The target was an HxlR family transcriptional regulator from Actinomycetes, or possibly one domain of it. Its binding site was largely helical, with some loop residues, and mixed hydrophobic and charged side chains.

Target sequence: MIIRCLEGAPRRFSELRVPLRRVMPKVLTASLRALERDGFVERAVYPGSLPRVEYALTPLGRGLLGPLEVACAWAGEHWEELLDAREAYGEVGRRRVG

Starting design, an 83-residue minibinder: SRKRRIARLRLEFARELLDELEEEQERRGASRRAREGAAYMSDSLEELEEAVEDEDEDDEALFFNALLVLETIAAIYLIVINQ

The two are predicted to dock like this:
Amino acid sequence: MIIRCLEGAPRRFSELRVPLRRVMPKVLTASLRALERDGFVERAVYPGSLPRVEYALTPLGRGLLGPLEVACAWAGEHWEELLDAREAYGEVGRRRVG
Amino acid sequence: SRKRRIARLRLEFARELLDELEEEQERRGASRRAREGAAYMSDSLEELEEAVEDEDEDDEALFFNALLVLETIAAIYLIVINQ
Repeated sequence: MIIRCLEGAPRRFSELRVPLRRVMPKVLTASLRALERDGFVERAVYPGSLPRVEYALTPLGRGLLGPLEVACAWAGEHWEELLDAREAYGEVGRRRVG
Repeated sequence: SRKRRIARLRLEFARELLDELEEEQERRGASRRAREGAAYMSDSLEELEEAVEDEDEDDEALFFNALLVLETIAAIYLIVINQ
């Protein structure tokens, strides 16, 4: 999700919020901080009367983009199949607590 | 709803992957600073694990939040194991 948003260009938090509006801002912030901490994303602060913060993929992050995108795309196409298989195998899928 | 059930599945995978990430970082002797990424995601994961069992929570929000958390943990894991 974040990776595709940053693939083409650096983005402000508010610009990430548009395609990621379904994600809680708190979760988006935590994910960005985690990715920054581990060197996948960099955070740039631009001085001025209205400070601006942008997020961009690092060279390391761009290098891992390919493998991660392949795994995420495959999973994105098969979540329903994974759910169906898990529910058919175990009783958890039939069990419901209201 | 199927979205809530998929969200729950995503959170289960995220929990397992986060546990593996934390174990790998411990085996490598990762510093507290190096573990901060996983710590941010641990907090978010706990919150979502509670929310997914709350009927009042929005199914669509849970669906996408669970995906974001799982993908972030996966990215961190790939970084760690390729060091």

Helix 1 of the binder lay against the target's W79 to E87, and helix 2 against K26 to R37. Helix 3 reached from the target's N-terminus and R22 loop to F40 and L64. Each mutant was made from the baseline, the best design up to that point, and compared with it. All structures and outcomes were computed by a prediction model, and no binding was measured.

When I76L was put into the binder, predicted affinity held. In helix 3, isoleucine had rested against the target's D38, and leucine also reached A34 and L35, while the binder's E36 lost its packing against target R37. The broader hydrophobic contact brought no net gain, and the starting design remained the baseline.

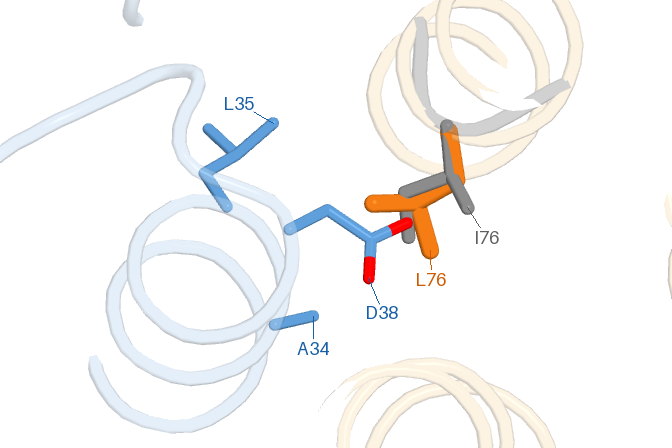
I76L beside target A34, L35 and D38, with the old side chain in gray, the new one in orange and target residues in blue. Throughout, dashed lines are the polar contacts of just the one model drawn; the text follows the consensus of the predictions, so the two can differ.

With Y40D + E60D + F63Y, the binder appeared in the model to bind less tightly. In helix 2, Y40 had covered the target's R33 and A34, whereas aspartate formed salt bridges with target R33 and R37. D60 kept the salt bridge to target R22, and neither residue at 63 made steady contact. The new charge pairs may have been poor compensation for an aromatic ring, but no single replacement could be blamed. The set was dropped.

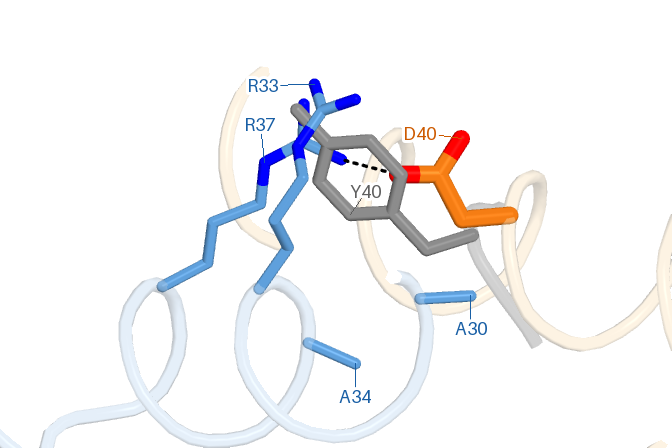
Y40D with target A30, R33, A34 and R37.

Predicted affinity after E60Q stood level with that of the baseline. Removing this helix 3 charge broke the salt bridge with target R22, which glutamine only grazed. The pair apparently contributed little, as is common when salt bridges compete with water. E60 was retained.

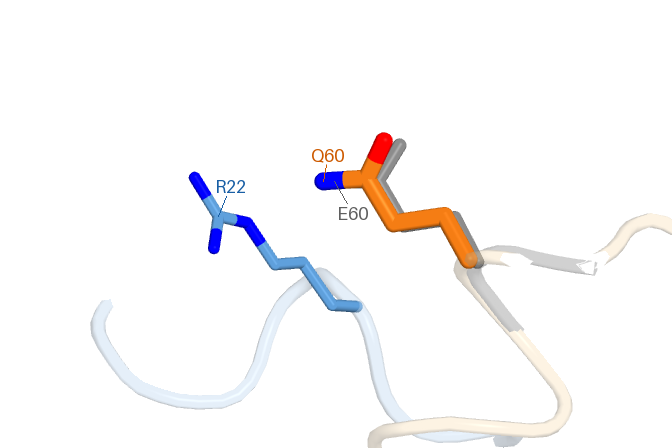
E60Q with target R22.

In simulations, R2E + N65Y + E71Y bound far less favorably than the baseline and was discarded. The binder's R2 had paired with target E80 and D84, while N65 and E71 had hydrogen-bonded to the target backbone at M24 and M1. A charge reversal and two bulky rings could each have been disruptive, but the model found no reliable placement for the binder, so the cause remained open.

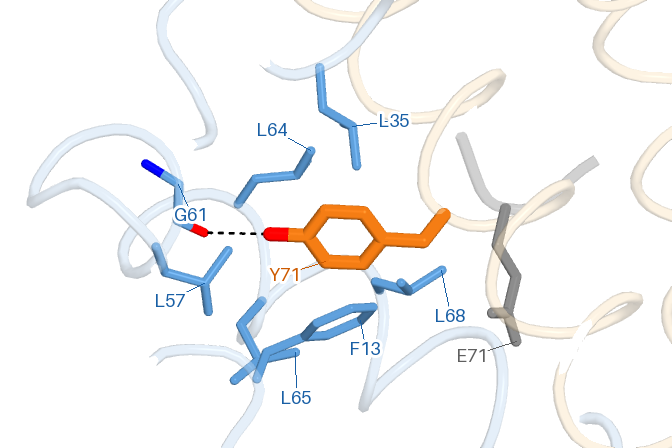
E71Y with target residues including L35, L64, L65 and L68.

R33Q was predicted to be neutral for binding. The binder's R33, in helix 2, had sat near the like charge of target R37, and glutamine made only marginal contact there. Any repulsion was probably weak, and the baseline did not change.

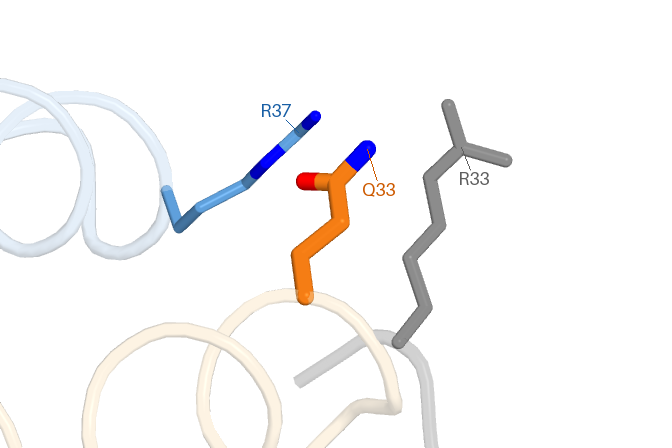
The binder's R33Q with target R37.

The computed outcome of F64A + L67R + I79N, all in helix 3, was no change. A64 still touched target R22, and R67 kept the contact with target M1 while approaching the positive R4. I79 had packed against the target's D38, F40, L60 and L64, but asparagine kept only F40. Elsewhere, the binder's N65 gained a hydrogen bond to the R22 backbone. Gains and losses may have cancelled, and the set was not adopted.

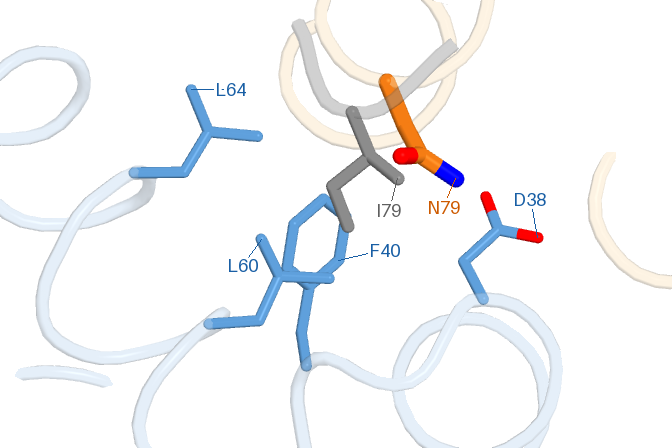
I79N with target D38, F40, L60 and L64.

When R10Q + F63Y + I79N was introduced, predicted affinity rose, and this mutant became the baseline. Q10 in helix 1 lay against target W79 as arginine had, and Y63 brushed target G76 and W79. N79 again kept only F40, while the binder's N65 again gained the R22 backbone bond and its M41 reached target A30. Since F63Y and I79N had each appeared in a set that brought no improvement, credit could go only to the combination.

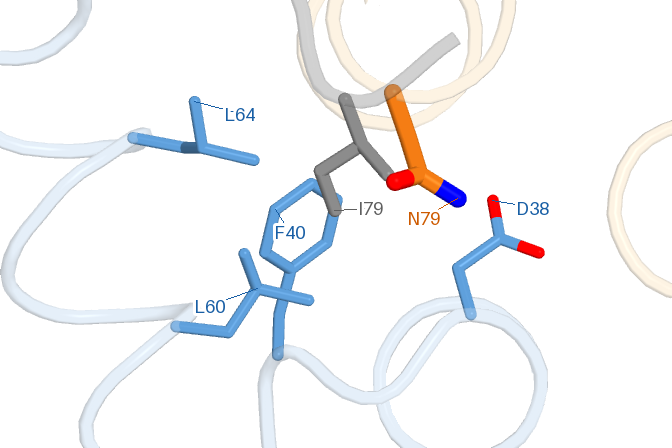
I79N, from R10Q + F63Y + I79N, with target D38, F40, L60 and L64.

With I76L on this new background, the binder appeared in the model to bind more tightly, and the replacement was kept. Isoleucine had been only skimming the target's A34 and D38. Leucine settled against both, and the binder's N79 gained a hydrogen bond to D38. The same replacement had been neutral in the starting design, so its value seemed to depend on the surrounding binder residues.

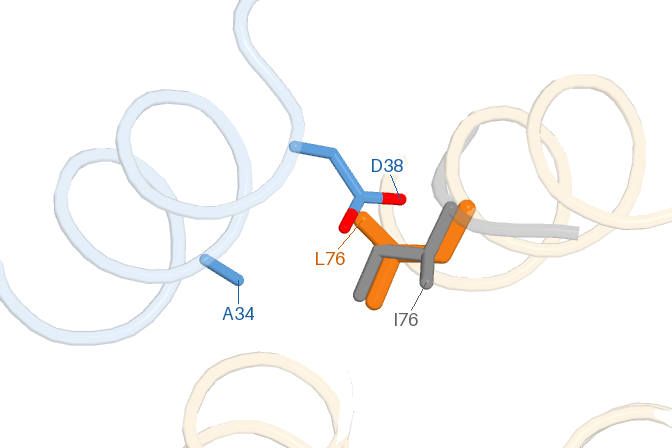
I76L with target A34 and D38.

Predicted affinity after L67R stood above that of the baseline, so it too was carried forward. Leucine had touched target M1 and W79. Arginine kept M1, presumably through its long aliphatic stem, but gave up W79 and approached the like charge of target R4. These contacts did not explain the gain.

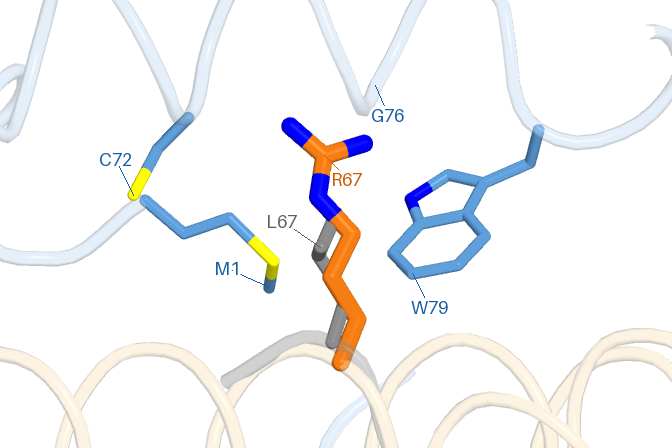
L67R with target M1, C72, G76 and W79.

In simulations, L68Q bound as favorably as the baseline. The binder's L68, in helix 3, had nestled among target M1, I2, V23, V27, L28 and S31. Glutamine lost L28 and S31 but hydrogen-bonded to the I2 backbone, which plausibly offset the cost of a polar group in hydrophobic surroundings. Leucine stayed.

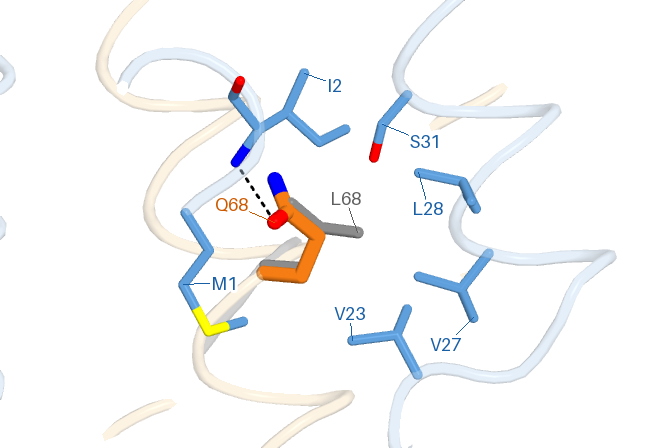
The binder's L68Q with target M1, I2, V23, V27, L28 and S31.

Y63W was predicted to be detrimental to binding and was rejected. In the baseline, Y63 of helix 3 had come to rest against target W79, whereas tryptophan scarcely reached it. The binder's R2 also lost a hydrogen bond to the backbone of target E80. The larger ring probably fitted this spot less well.

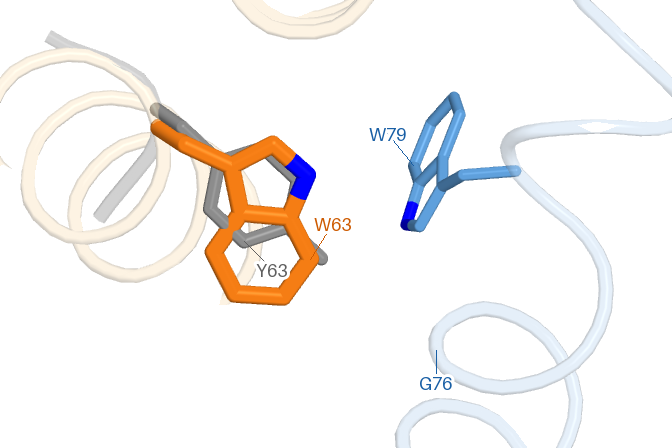
Y63W with target G76 and W79.

The computed outcome of E71I was a large loss, and E71 was retained. Glutamate had hydrogen-bonded to the backbone of target M1 and packed against M1 and C72. Isoleucine touched the target's L68 and C72 but lost M1 entirely, and the binder's Y63 parted from W79. Hydrophobic packing apparently could not replace a polar anchor at the target's N-terminus.

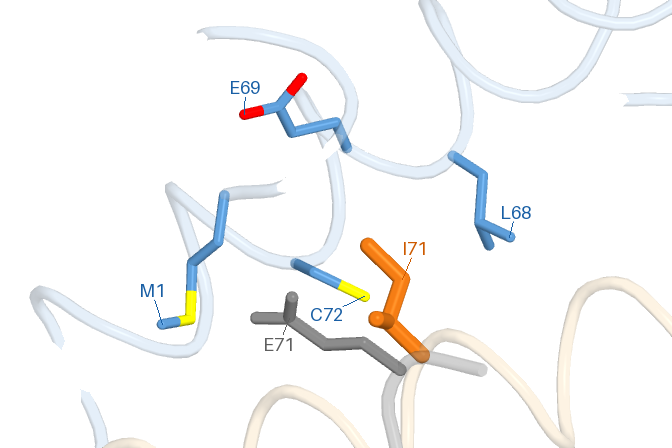
E71I with target M1, L68, E69 and C72.

When N65H was put into the binder, predicted affinity fell sharply, and the baseline stood. Asparagine had hydrogen-bonded to the backbone of both R22 and M24 in the target loop. Histidine preserved the M24 bond and the packing on V23, M24 and V27, but lost the R22 bond. A small amide can donate and accept hydrogen bonds at once, and the bulkier ring probably could not match its geometry.

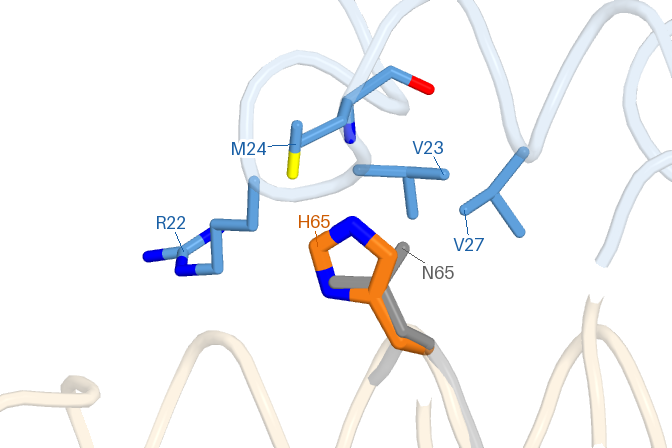
N65H with target R22, V23, M24 and V27.

With L9K + R67I + L76M, the binder appeared in the model to bind far less tightly, and the set was dropped. In helix 1, L9 had lain against target W79 and R86, while lysine touched W79 and L83. The binder's R2 lost its bonds to target E80 and D84. I67 still met target M1, and M76 still met A34 and D38. A charge on a hydrophobic patch may have unsettled helix 1, although the set also undid two beneficial replacements, and these effects could not be separated.

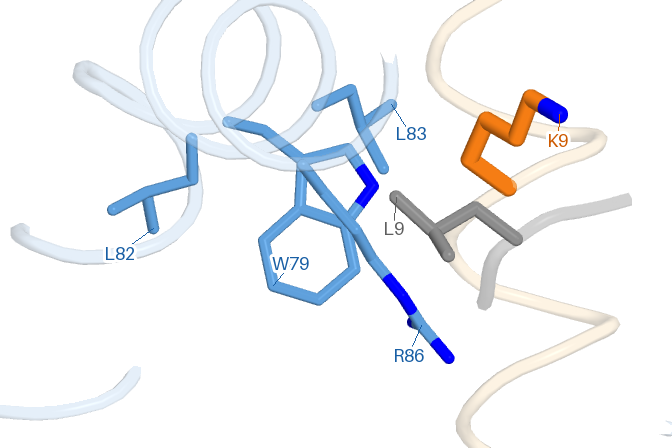
L9K with target W79, L82, L83 and R86.

Predicted affinity after N79G stood level with that of the baseline. Asparagine had hydrogen-bonded to target D38 and packed against D38 and F40, whereas glycine made only faint contact with F40 and L64. The D38 bond therefore seemed dispensable, and probably did not by itself explain the gain from I76L. N79 stayed.

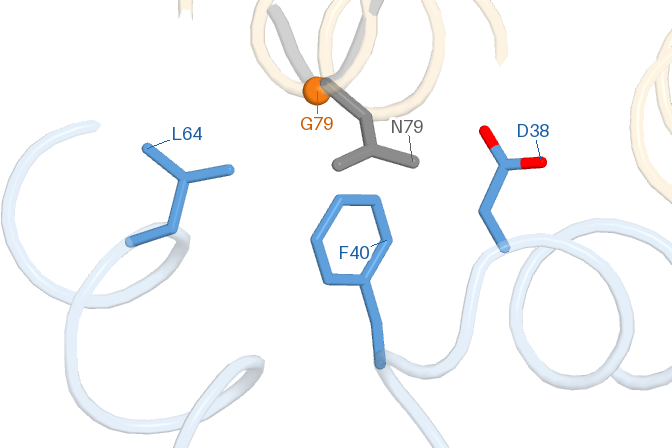
N79G with target D38, F40 and L64.

In simulations, E47D bound as favorably as the baseline and was not adopted. The shorter acid in helix 2 preserved the salt bridge with target K26, whose flexible side chain could presumably reach either partner.

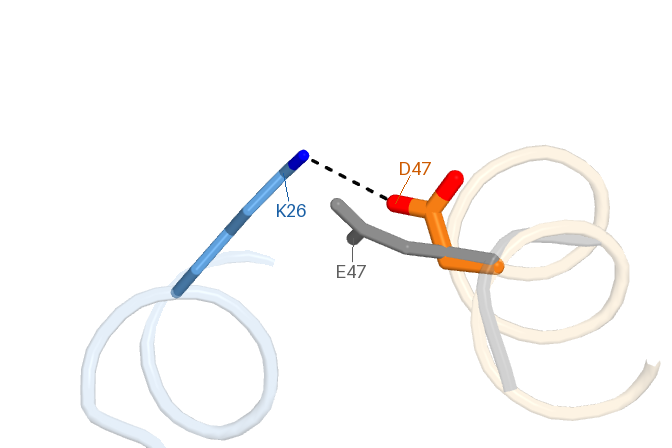
E47D with target K26.

The best design overall carried R10Q + F63Y + L67R + I76L + I79N. It was predicted to bind far better than the starting design, with a confidently modelled interface.

Final sequence: SRKRRIARLQLEFARELLDELEEEQERRGASRRAREGAAYMSDSLEELEEAVEDEDEDDEALYFNARLVLETIAALYLNVINQ

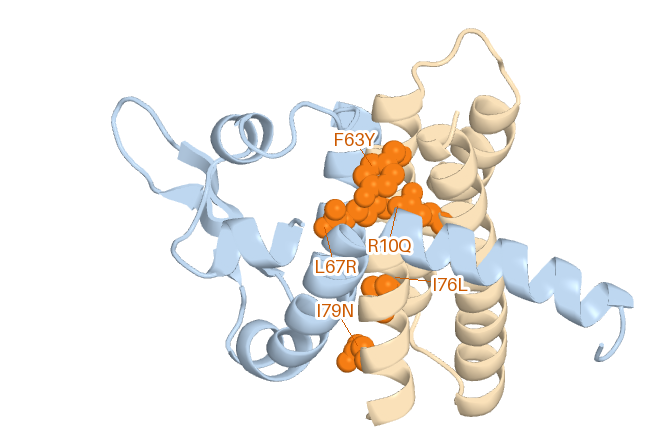
The final complex, with the target in pale blue, the binder in pale orange and the side chains that differ from the start as orange spheres.

The predictions favored, above all, two polar anchors on helix 3: asparagine at binder position 65 for the backbone of the target's R22 to M24 loop, and glutamate at 71 for the backbone of M1. Around them, they preferred tyrosine to tryptophan at 63, arginine to leucine at 67 and, on the improved background, leucine to isoleucine at 76 against target A34 and D38. The best design also surrounded target W79 with I6, L9, Q10, F13 and L70, paired R2 with target D84, and laid Y40 over target A30 and R33, although these contacts were not tested singly.

There was latitude for glutamine at binder positions 33, 60 and 68, aspartate at 47 and glycine at 79. The clearest things to avoid were a ring at 65 and a hydrophobic side chain at 71. Lysine at 9, aspartate at 40 and glutamate at 2 were suspect only as members of losing sets. Overall, the modelled target favored well-fitted hydrogen bonds to its backbone and snug packing over added bulk or extra salt bridges.